Client: Here are the two starting sequences, a domain from a Bacillales protein and a nanobody to improve against it.
Target, a 2Fe-2S ferredoxin-type domain-containing protein: MGKFNIHVQPDNRTIESKEGNSILDIASQNGVKIKVGCKGGGCGICKIQVLEGEVERGITSRSVLSLEEIEQGYALSCKAEPKSDVVITYNRK
Starting nanobody: QVQLQESGGGLVQPGGSLRLSCAASGSLSDVTLMGWYRQAPGKQREPVAISNSRGRTRYAEPVKGRFTISRDNAQNKVYLQMNSLKPEDTAVYYCWLFEREPFTSSWGQGTQVTVSS

Co-folded model of the target and the binder:
């Protein structure tokens, strides 16, 4: 299917998704340094907040990403893939 | 070009309140997000509160329950009501917006908020 745009804050950059790549993978390939932990979604270190658009979050533990956090737009960038153009924000290292 | 003008910052005692305002002007098109970031000395700029055009709000955990974002879509204005202010809220507060067309965002110049005894 088509590519989606990812607008990343606070970097104020727009990058393009690639099929089969997580948001973390795309960010890393484009020099956006989202903090990385275990890469498997178990530690929550790669957490981002989706401000606009839709993502597929993948399978994660509720101890890492609660229902309240999901309602507030949080996702794990190491597991998440865009399903539309998205705007995300994250805390820098 | 888009211009963002903040106002309402200042010095306040702990427990006090401030209301920030921001007006967007210029060549505005599809403004879908408006909100506030802040930057304390020696720290990175961080999100505070962001609202979409339909009233959905996102808050950072440290301000949840104390700060309230609202916006006037017709006038492209956004407000931040800050209650129960704490010294750790001291920062420069930046207005921010995102336009879906042409898929870009803009920053204001910032307004200083200082919470001190």
């Amino acid at each position: 299917m088509g590519k989606f745009n990812i607008h990343v804050q606070p970097d104020n950059r727009t990058i393009e998704s690639k099929e089969g790549n997580s948001i973390l993978d795309i960010a890393s390939q484009n020099g956006v340094k989202i903090k990385v932990g275990c890469k498997g979604g178990g530690c929550g270190i790669c957490k981002i907040q989706v401000l606009e658009g839709e993502v597929e979050r993948g399978i994660t533990s509720r101890s890492v990403l609660s229902l309240e956090e999901i309602e507030q737009g949080y996702a794990l960038s190491c597991k998440a893939e865009p399903k539309s153009d998205v705007v995300i924000t994250y805390n820098r290292k | 070009q888009v211009q963002l003008q903040e106002s309402g910052g200042g010095l306040v005692q702990p427990g006090g309140s401030l209301r920030l305002s921001c007006a967007a002007s210029g060549s505005l098109s599809d403004v879908t997000l408006m909100g506030w970031y802040r930057q304390a000395p020696g720290k990175q700029r961080e999100p505070v509160a962001i609202s979409n055009s339909r009233g959905r709000t996102r808050y950072a955990e440290p301000v949840k329950g104390r700060f309230t974002i609202s916006r006037d879509n017709a006038q492209n204005k956004v407000y931040l009501q800050m209650n129960s202010l704490k010294p750790e809220d001291t920062a420069v507060y930046y207005c921010w917006l995102f336009e879906r067309e042409p898929f870009t965002s803009s920053w204001g110049q910032g307004t200083q908020v200082t919470v001190s005894s």
What does the site look like?

Consultant: Numbering runs straight along each chain, so it isn't a standard antibody scheme. The target offers strand residues His7, Gln9, Asn12, Leu51, Glu52, Val87 and Thr89, bordered by a helix carrying Glu68, Glu71 and Gln72. Leu51 and Val87 are greasy; much of the surrounding surface is polar or acidic. The nanobody meets it with all three CDRs and some framework. Every structure and every effect on binding discussed here is a model's computed output, not a laboratory measurement.

Client: Start with Leu33Tyr in CDR1 plus Thr57Leu in CDR2. Leu33 packs on the target's Leu51, Glu52 and Val87, while Thr57 only grazes Gln72.

Consultant: The pair brings a large predicted loss, so the working design stays as it is. The model finds no trustworthy placement for this mutant, which leaves no new contacts to read. Tyrosine is bulkier than leucine and adds a hydroxyl, so it may not suit the greasy spot, but Thr57Leu could share the blame.

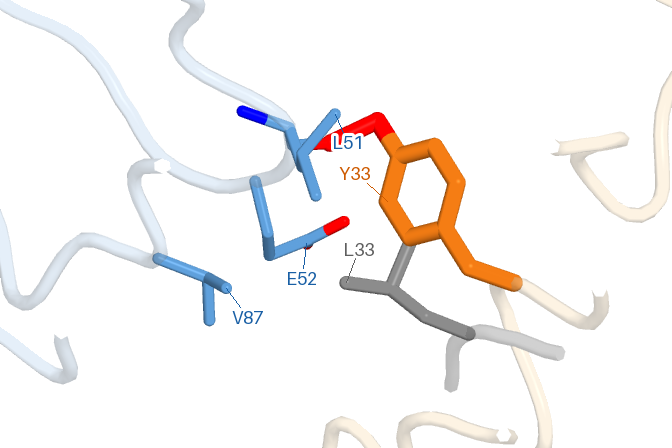
Leu33Tyr beside target residues Leu51, Glu52 and Val87, with the old side chain in gray, the new one in orange and the target in blue. The close-ups each come from a single predicted structure, whose polar contacts are dashed; the text counts only contacts that most of the models share.

Client: Next, Leu33Ile with Tyr59Trp. Tyr59, in CDR2, lightly touches Gln49, Gln72 and Tyr74.

Consultant: Predicted binding is essentially unchanged, and the working design is kept. Ile33 packs on the same three target residues, and Trp59 makes the same light contacts as tyrosine. Arg56 and Arg58 each lose a side-chain hydrogen bond to the target backbone, at Leu51 and Glu71. Isoleucine probably passes at position 33 because it is as greasy as leucine and similar in size.

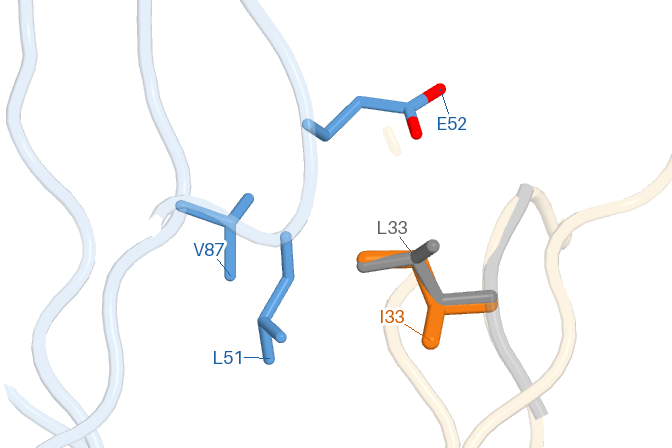
Leu33Ile beside target residues Leu51, Glu52 and Val87.

Client: Now CDR3, with Thr104Ile and Ser105Arg. Thr104 lightly touches His7; Ser105 packs on His7 and hydrogen-bonds to His7 and Asn12.

Consultant: A large predicted loss follows, and neither substitution is kept. Again the mutant has no reliable modelled position. Arginine is far larger than serine and carries a charge, so it may not fit where the small hydroxyl sits. The two changes can't be separated here.

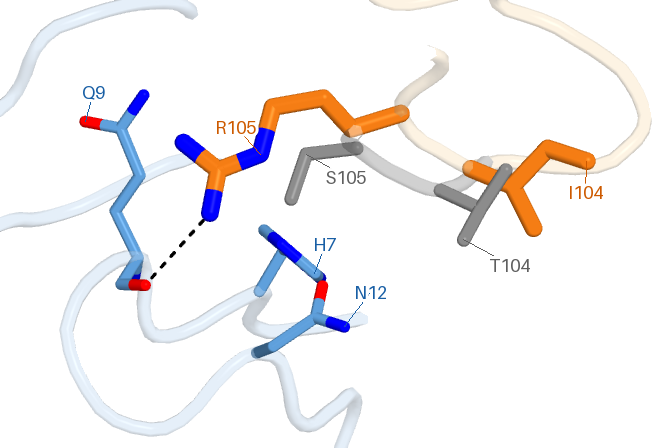
Thr104Ile and Ser105Arg beside target residues His7, Gln9 and Asn12.

Client: Take Leu33Tyr again, this time with Tyr59Leu. The old residues are the same Leu33, on Leu51, Glu52 and Val87, and the lightly placed Tyr59.

Consultant: This mutant also shows a large predicted loss, and the working design doesn't change. No dependable pose emerges. Leu33Tyr has now appeared with two different partners and the same result, which raises suspicion about tyrosine's bulk and polarity at 33 without proving it.

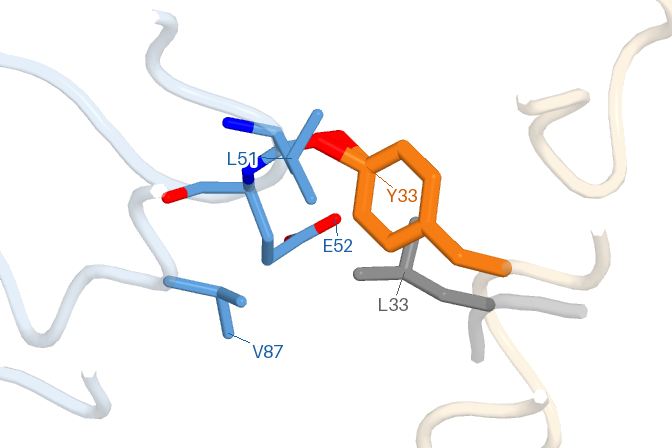
Leu33Tyr beside target residues Leu51, Glu52 and Val87.

Client: Then four at once: Thr32Ser, Leu33Ile, Phe98Asn and Ser105Pro. Thr32 hydrogen-bonds to Glu52, Phe98 packs on His7 and Val87, and Leu33 and Ser105 are as before.

Consultant: The prediction is a large loss, so all four are dropped. The model can't settle on a placement. Leu33Ile is an unlikely sole cause, given its earlier neutral showing. Phe98Asn swaps a greasy ring for a polar group, and proline at 105 has no hydroxyl to bond with; either could contribute.

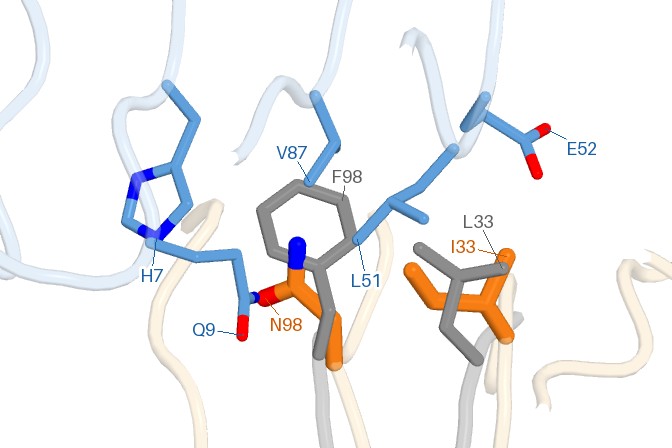
Leu33Ile and Phe98Asn beside target residues His7, Gln9, Leu51, Glu52 and Val87.

Client: What about Tyr59Arg with Ser105Thr? Tyr59 still has its light contacts, and Ser105 its bonds to His7 and Asn12.

Consultant: There is no clear predicted gain or loss, and the working design stands. Thr105 still packs on His7 and bonds to it, but its second partner becomes Gln9 instead of Asn12. Arg59 only grazes Gln72. Elsewhere Tyr37 gains a bond to Gln9, while Arg56 and Arg58 lose contacts. Threonine likely works at 105 because it keeps serine's hydroxyl.

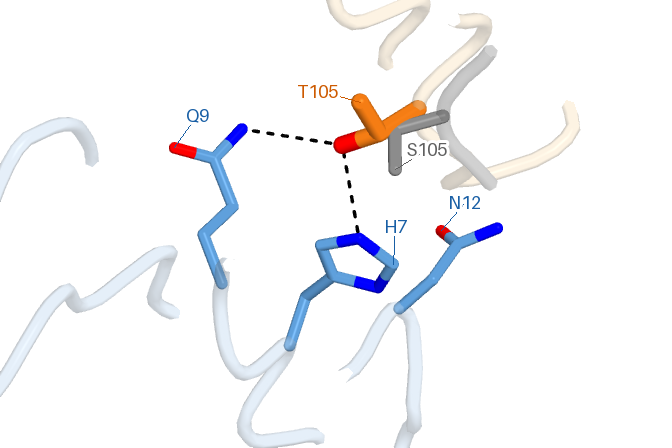
Ser105Thr beside target residues His7, Gln9 and Asn12.

Client: Another four: Thr32Pro, Arg56Lys, Phe103Leu and Ser105Tyr. Thr32 bonds to Glu52, the Arg56 side chain to the backbone of Leu51, and Ser105 to His7 and Asn12. Phe103 packs on Asn5, His7, Thr14 and Asp85.

Consultant: Together they cost a large predicted loss, and none is carried forward. The modelled pose is unreliable, so the damage can't be assigned. Two changes look risky on chemistry alone: proline at 32 lacks the hydroxyl, and tyrosine at 105 is much bulkier than serine.

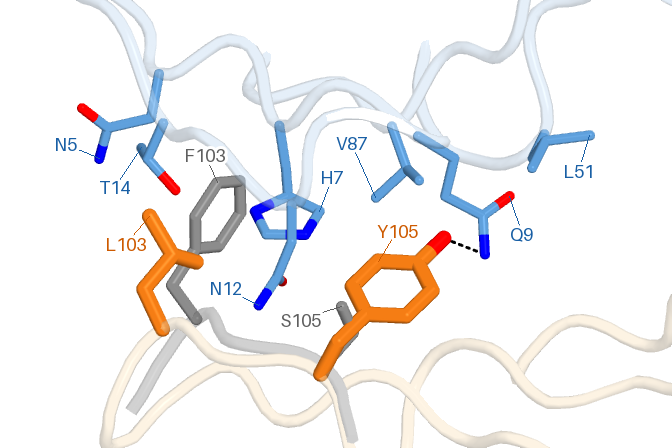
Phe103Leu and Ser105Tyr beside target residues including His7, Gln9, Asn12 and Thr14.

Client: Try Phe103Lys with Ser105Thr, starting from the same Phe103 and Ser105 contacts.

Consultant: The result is a large predicted loss, leaving the working design untouched, and there is no confident placement to inspect. Since Ser105Thr was neutral in other company, Phe103Lys is the stronger suspect. Lysine replaces a greasy ring with a flexible charged chain, which may not hold the same surface.

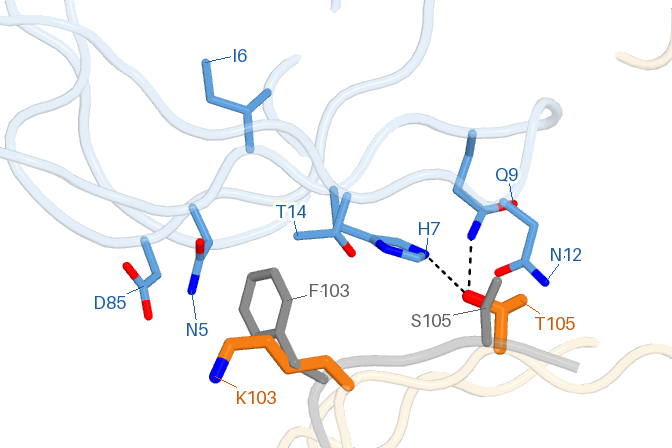
Phe103Lys and Ser105Thr beside target residues including Asn5, His7, Asn12 and Asp85.

Client: Now CDR2, with Ile50Phe, Arg54Gly, Arg56Lys and Arg58Tyr. Ile50 packs on Leu51, and Arg54 has no steady contact. Arg56 bonds to the Leu51 backbone. Arg58 packs on Gln49, Leu51 and Gln72 and bonds to the backbone of Glu71 and Gln72.

Consultant: This set gives a large predicted gain, and all four substitutions enter the working design. Phe50 packs on Thr89 as well as Leu51. The Lys56 side chain bonds to the Glu71 backbone, and Tyr58 packs on Leu51 and Gln72, though Arg58's bonds are gone. In the framework, Tyr37 now packs on Pro10, and Pro47 on Tyr90 and Asn91. The broader greasy surface at 50 may help, but the four arrive together and none can claim the credit.

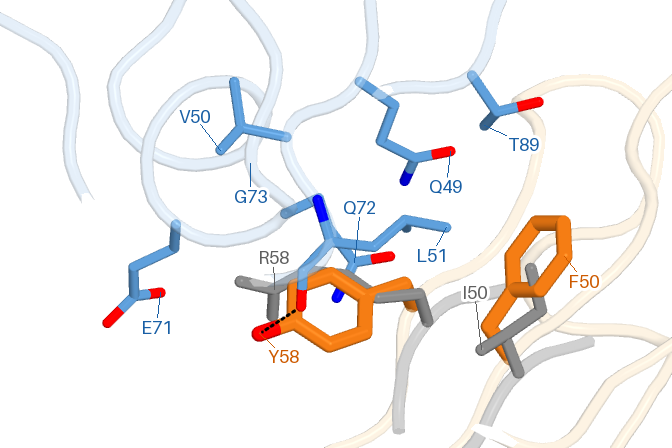
Ile50Phe and Arg58Tyr beside target residues including Leu51, Glu71, Gln72 and Thr89.

Client: From there, Tyr58Lys, Phe98Asn, Arg100Lys and Ser105Gly. Tyr58 packs on Leu51 and Gln72, Phe98 on His7 and Val87. Arg100 forms a salt bridge with Glu52, and Ser105 now bonds to His7, Gln9 and Asn12.

Consultant: A plain predicted loss, so the working design keeps its four CDR2 changes and nothing else. Lys58 bonds to the Val50 backbone and packs on Gln72 and Gly73, but Asn98 and Gly105 merely graze their old partners, and Lys100 loses Glu52. Thr32, Lys56 and Thr57 lose bonds too. A few new packing contacts, such as Trp96 on Val87, don't make up for this. Glycine's missing side chain plausibly explains the lost bonds at 105.

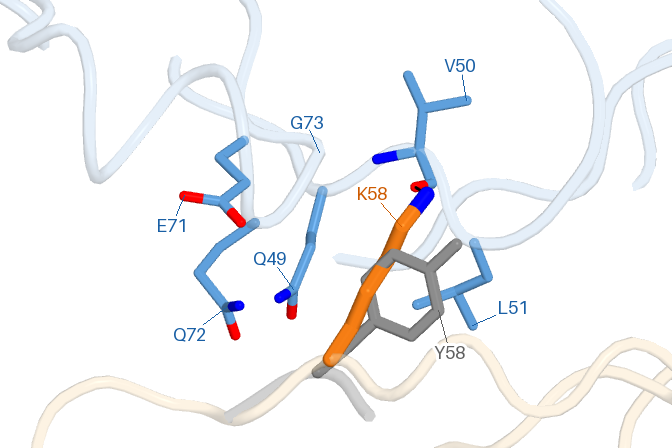
Tyr58Lys beside target residues including Val50, Leu51, Gln72 and Gly73.

Client: Consider Phe50Ile, Lys56Leu, Thr57Ser and Tyr58Ala. Phe50 packs on Leu51 and Thr89, and the Lys56 side chain bonds to the Glu71 backbone. Thr57 bonds to Gln72 through its own backbone, and Tyr58 packs on Leu51 and Gln72.

Consultant: The combination carries a large predicted loss and is set aside. Ile50 keeps Leu51 but not Thr89, Leu56 and Ser57 have no steady contact, and Ala58 only brushes Gln49. Pro47 also comes away from Tyr90 and Asn91. Smaller side chains at 50 and 58 probably leave less surface to pack, though the shares are unknown.

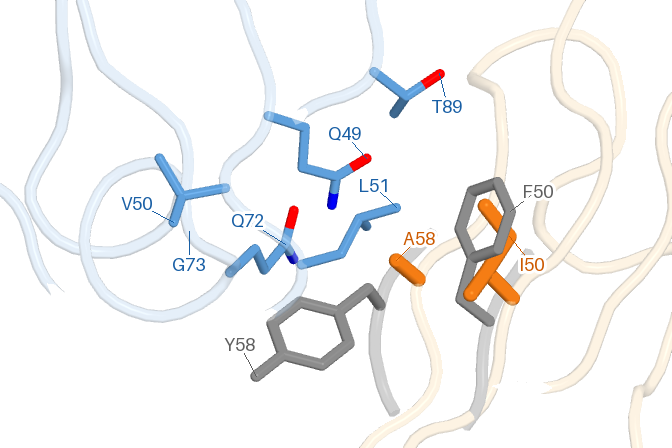
Phe50Ile and Tyr58Ala beside target residues including Gln49, Leu51, Gln72 and Thr89.

Client: Next is Lys56Arg with Phe98Pro. Lys56 bonds to the Glu71 backbone; Phe98 packs on His7 and Val87.

Consultant: Predicted binding takes a large loss, and the working design is unchanged. The whole modelled pose shifts. Arg56 bonds to the Val50 backbone and packs on Gln72 and Gly73, but lies near the target's Arg57, a like charge. Pro98 has no steady contact. Losing the aromatic ring at 98 is one plausible reason, though Lys56Arg may matter as well.

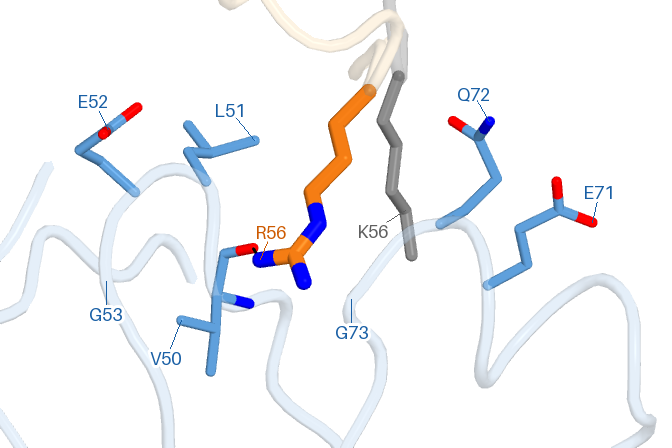
Lys56Arg beside target residues including Val50, Glu71, Gln72 and Gly73, with the old binder laid onto the new pose.

Client: Then Phe50Ala, Phe98Tyr, Phe103His and Thr104Leu. Phe50 packs on Leu51 and Thr89, Phe98 on His7 and Val87, and Phe103 on Asn5, His7, Thr14 and Asp85. Thr104 grazes His7.

Consultant: It's a large predicted loss, and none of the four is adopted. Ala50 reaches Leu51 but not Thr89. Tyr98 keeps both of Phe98's partners, while His103 has only faint contacts and Leu104 just grazes His7 and Asn12. Ser105 trades its side-chain bond to Asn12 for a backbone one and no longer packs on His7. The smaller, more polar groups at 50 and 103 seem likelier culprits than Phe98Tyr, but that remains a guess.

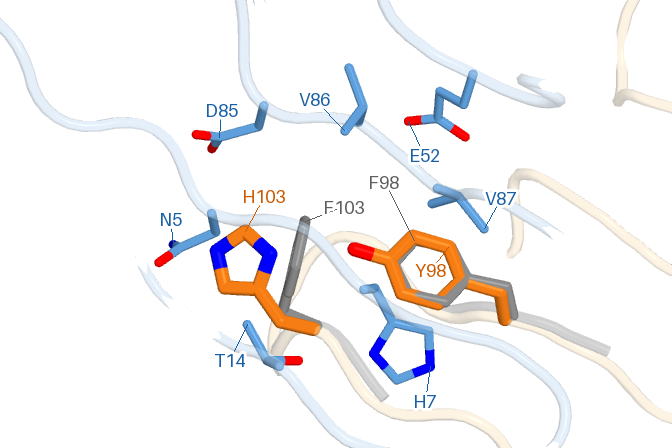
Phe98Tyr and Phe103His beside target residues including His7, Thr14, Asp85 and Val87.

Client: How about Phe50Leu with Tyr58Trp? Phe50 packs on Leu51 and Thr89, Tyr58 on Leu51 and Gln72.

Consultant: Here too the predicted loss is large, and the working design holds. Leu50 gives up Thr89, and Trp58 moves its contacts to Gln49, with packing and a hydrogen bond. Pro47 loses Thr89, Tyr90 and Asn91. New contacts from Tyr37, Gln44 and Lys56 don't rescue it. Tryptophan's larger size may prevent it from sitting as tyrosine does, but Phe50Leu changes at the same time.

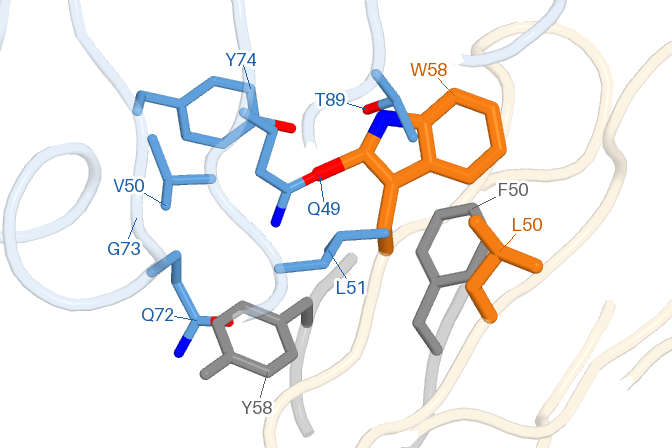
Phe50Leu and Tyr58Trp beside target residues including Gln49, Leu51, Gln72 and Thr89.

Client: Now Thr57Ala with Phe103Leu. Thr57 bonds to Gln72 through its backbone; Phe103 packs on Asn5, His7, Thr14 and Asp85.

Consultant: The pair yields a plain predicted gain, and both substitutions join the working design. Ala57 keeps the backbone bond, as expected when the side chain isn't what makes it. Leu103 packs only on His7. Elsewhere Leu33 regains Glu52, and Glu61 forms a salt bridge with Lys47 and a backbone bond to Tyr74, while Trp96 loses Leu51 and Ser105 loses His7. The contacts around 103 shrink, so they don't fully explain the gain.

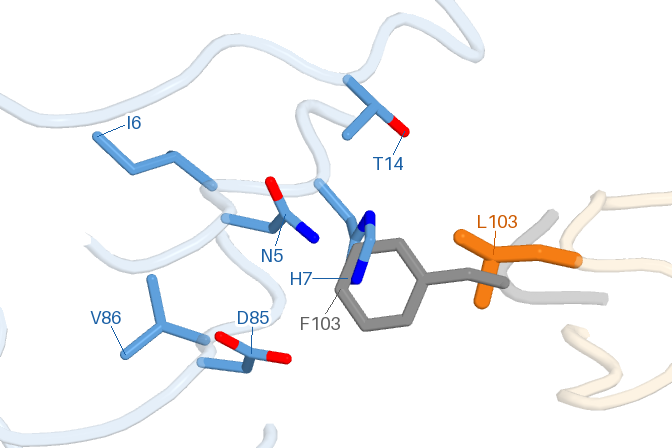
Phe103Leu beside target residues including Asn5, His7, Thr14 and Asp85.

Client: Next, Leu33Pro with Tyr58Ser. Leu33 packs on Leu51, Glu52 and Val87, and Tyr58 on Leu51 and Gln72.

Consultant: The model returns a large loss in predicted binding, so neither is kept. Pro33 touches only Glu52 and Ser58 only Gln72. Thr32, Ala57 and Glu61 lose their bonds to Glu52, Gln72 and Lys47. Ser53 gains bonds to Glu52, and Trp96 packs on Leu51 again, without offsetting the rest. Both new residues present less greasy surface, which probably weakens the hold on Leu51.

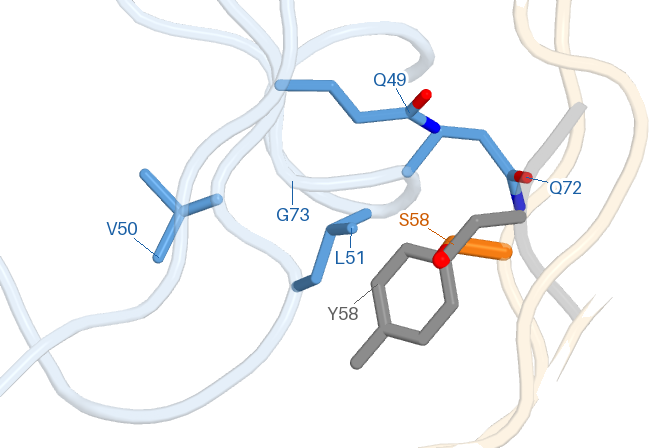
Tyr58Ser beside target residues including Gln49, Leu51, Gln72 and Gly73.

Client: And Leu33Phe with Ser105Glu? Leu33 has the same three partners. Ser105 now bonds to Gln9 and Asn12 through its side chain, and to Asn12 through its backbone too.

Consultant: That mutant suffers a large predicted loss, and the working design stays put. It has no reliable pose. Phenylalanine is greasy but bulkier than leucine, so size may be the problem at 33; glutamate, larger than serine and charged, is an equally open suspect.

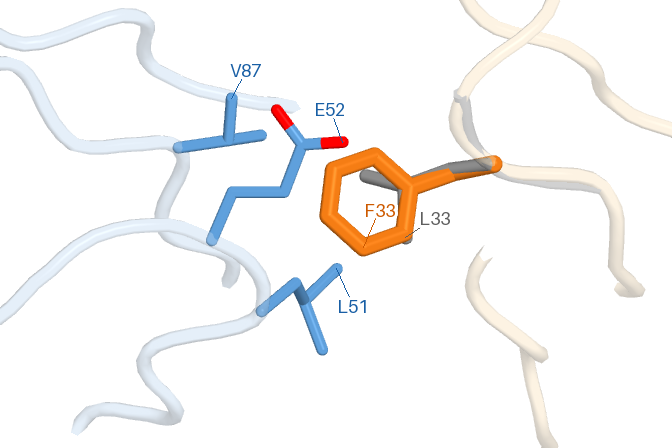
Leu33Phe beside target residues Leu51, Glu52 and Val87, with the mutant laid onto the earlier design's pose.

Client: Last, Lys56Asn with Arg100Tyr. Lys56 now has a salt bridge with Glu71 as well as its bond to that residue's backbone, and Arg100 has one with Glu52.

Consultant: The outcome is a large predicted loss, and both are rejected. No trustworthy placement appears. The two substitutions remove two positive charges that face target acids, a likely reason, although their separate effects are unknown.

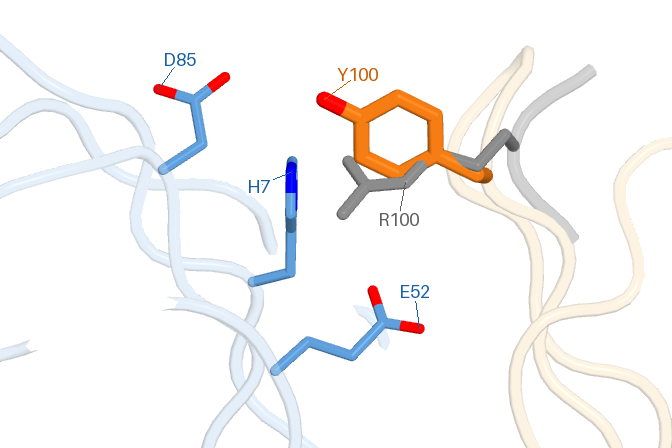
Arg100Tyr beside target residues His7, Glu52 and Asp85, with the mutant laid onto the earlier design's pose.

Client: So which design comes out on top?

Consultant: The one carrying Ile50Phe, Arg54Gly, Arg56Lys, Thr57Ala, Arg58Tyr and Phe103Leu, a large predicted gain over the start.
Best design: QVQLQESGGGLVQPGGSLRLSCAASGSLSDVTLMGWYRQAPGKQREPVAFSNSGGKAYYAEPVKGRFTISRDNAQNKVYLQMNSLKPEDTAVYYCWLFEREPLTSSWGQGTQVTVSS

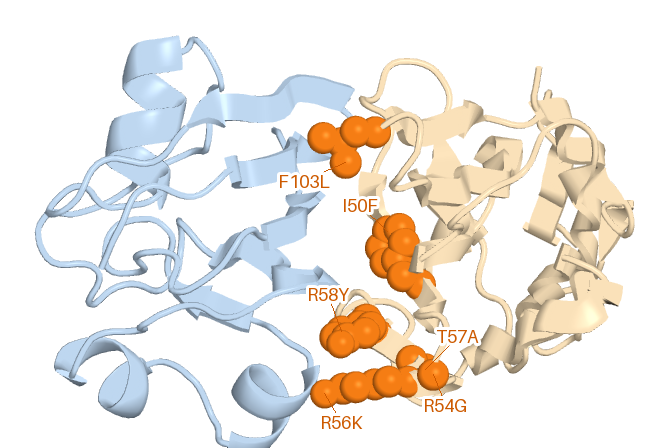
The whole final complex, with the target in pale blue, the binder in pale orange and the side chains that differ from the start as orange spheres.

Client: What does this target want from a binder?

Consultant: The predictions favor a greasy center with polar and charged anchors around it. At 33, a leucine-sized aliphatic side chain suits Leu51 and Val87; isoleucine can pass, while tyrosine, phenylalanine and proline appear only in losing mutants. At 50, phenylalanine spans Leu51 and Thr89, and isoleucine, leucine and alanine lose Thr89. Tyrosine at 58 packs on Leu51 and Gln72, better company than the lysine, alanine, tryptophan or serine mutants found. Phenylalanine at 98 covers His7 and Val87, contacts that asparagine and proline weaken or lose.

Around that center, keep positive charge facing the acids: Lys56 toward Glu71 and Arg100 toward Glu52. Even Arg100Lys loses its salt bridge. Keep a small hydroxyl residue at 105, serine or threonine, for the polar strand residues; glycine, proline and large or charged replacements all sit in losing sets. Thr32 is worth retaining for its bond to Glu52. Position 57 can be alanine, since its backbone makes the bond, and 103 accepts leucine in the best design, while lysine and histidine fare poorly in their sets.

Most of these substitutions were tried in company, so treat each preference as a lead to test singly, not a settled rule.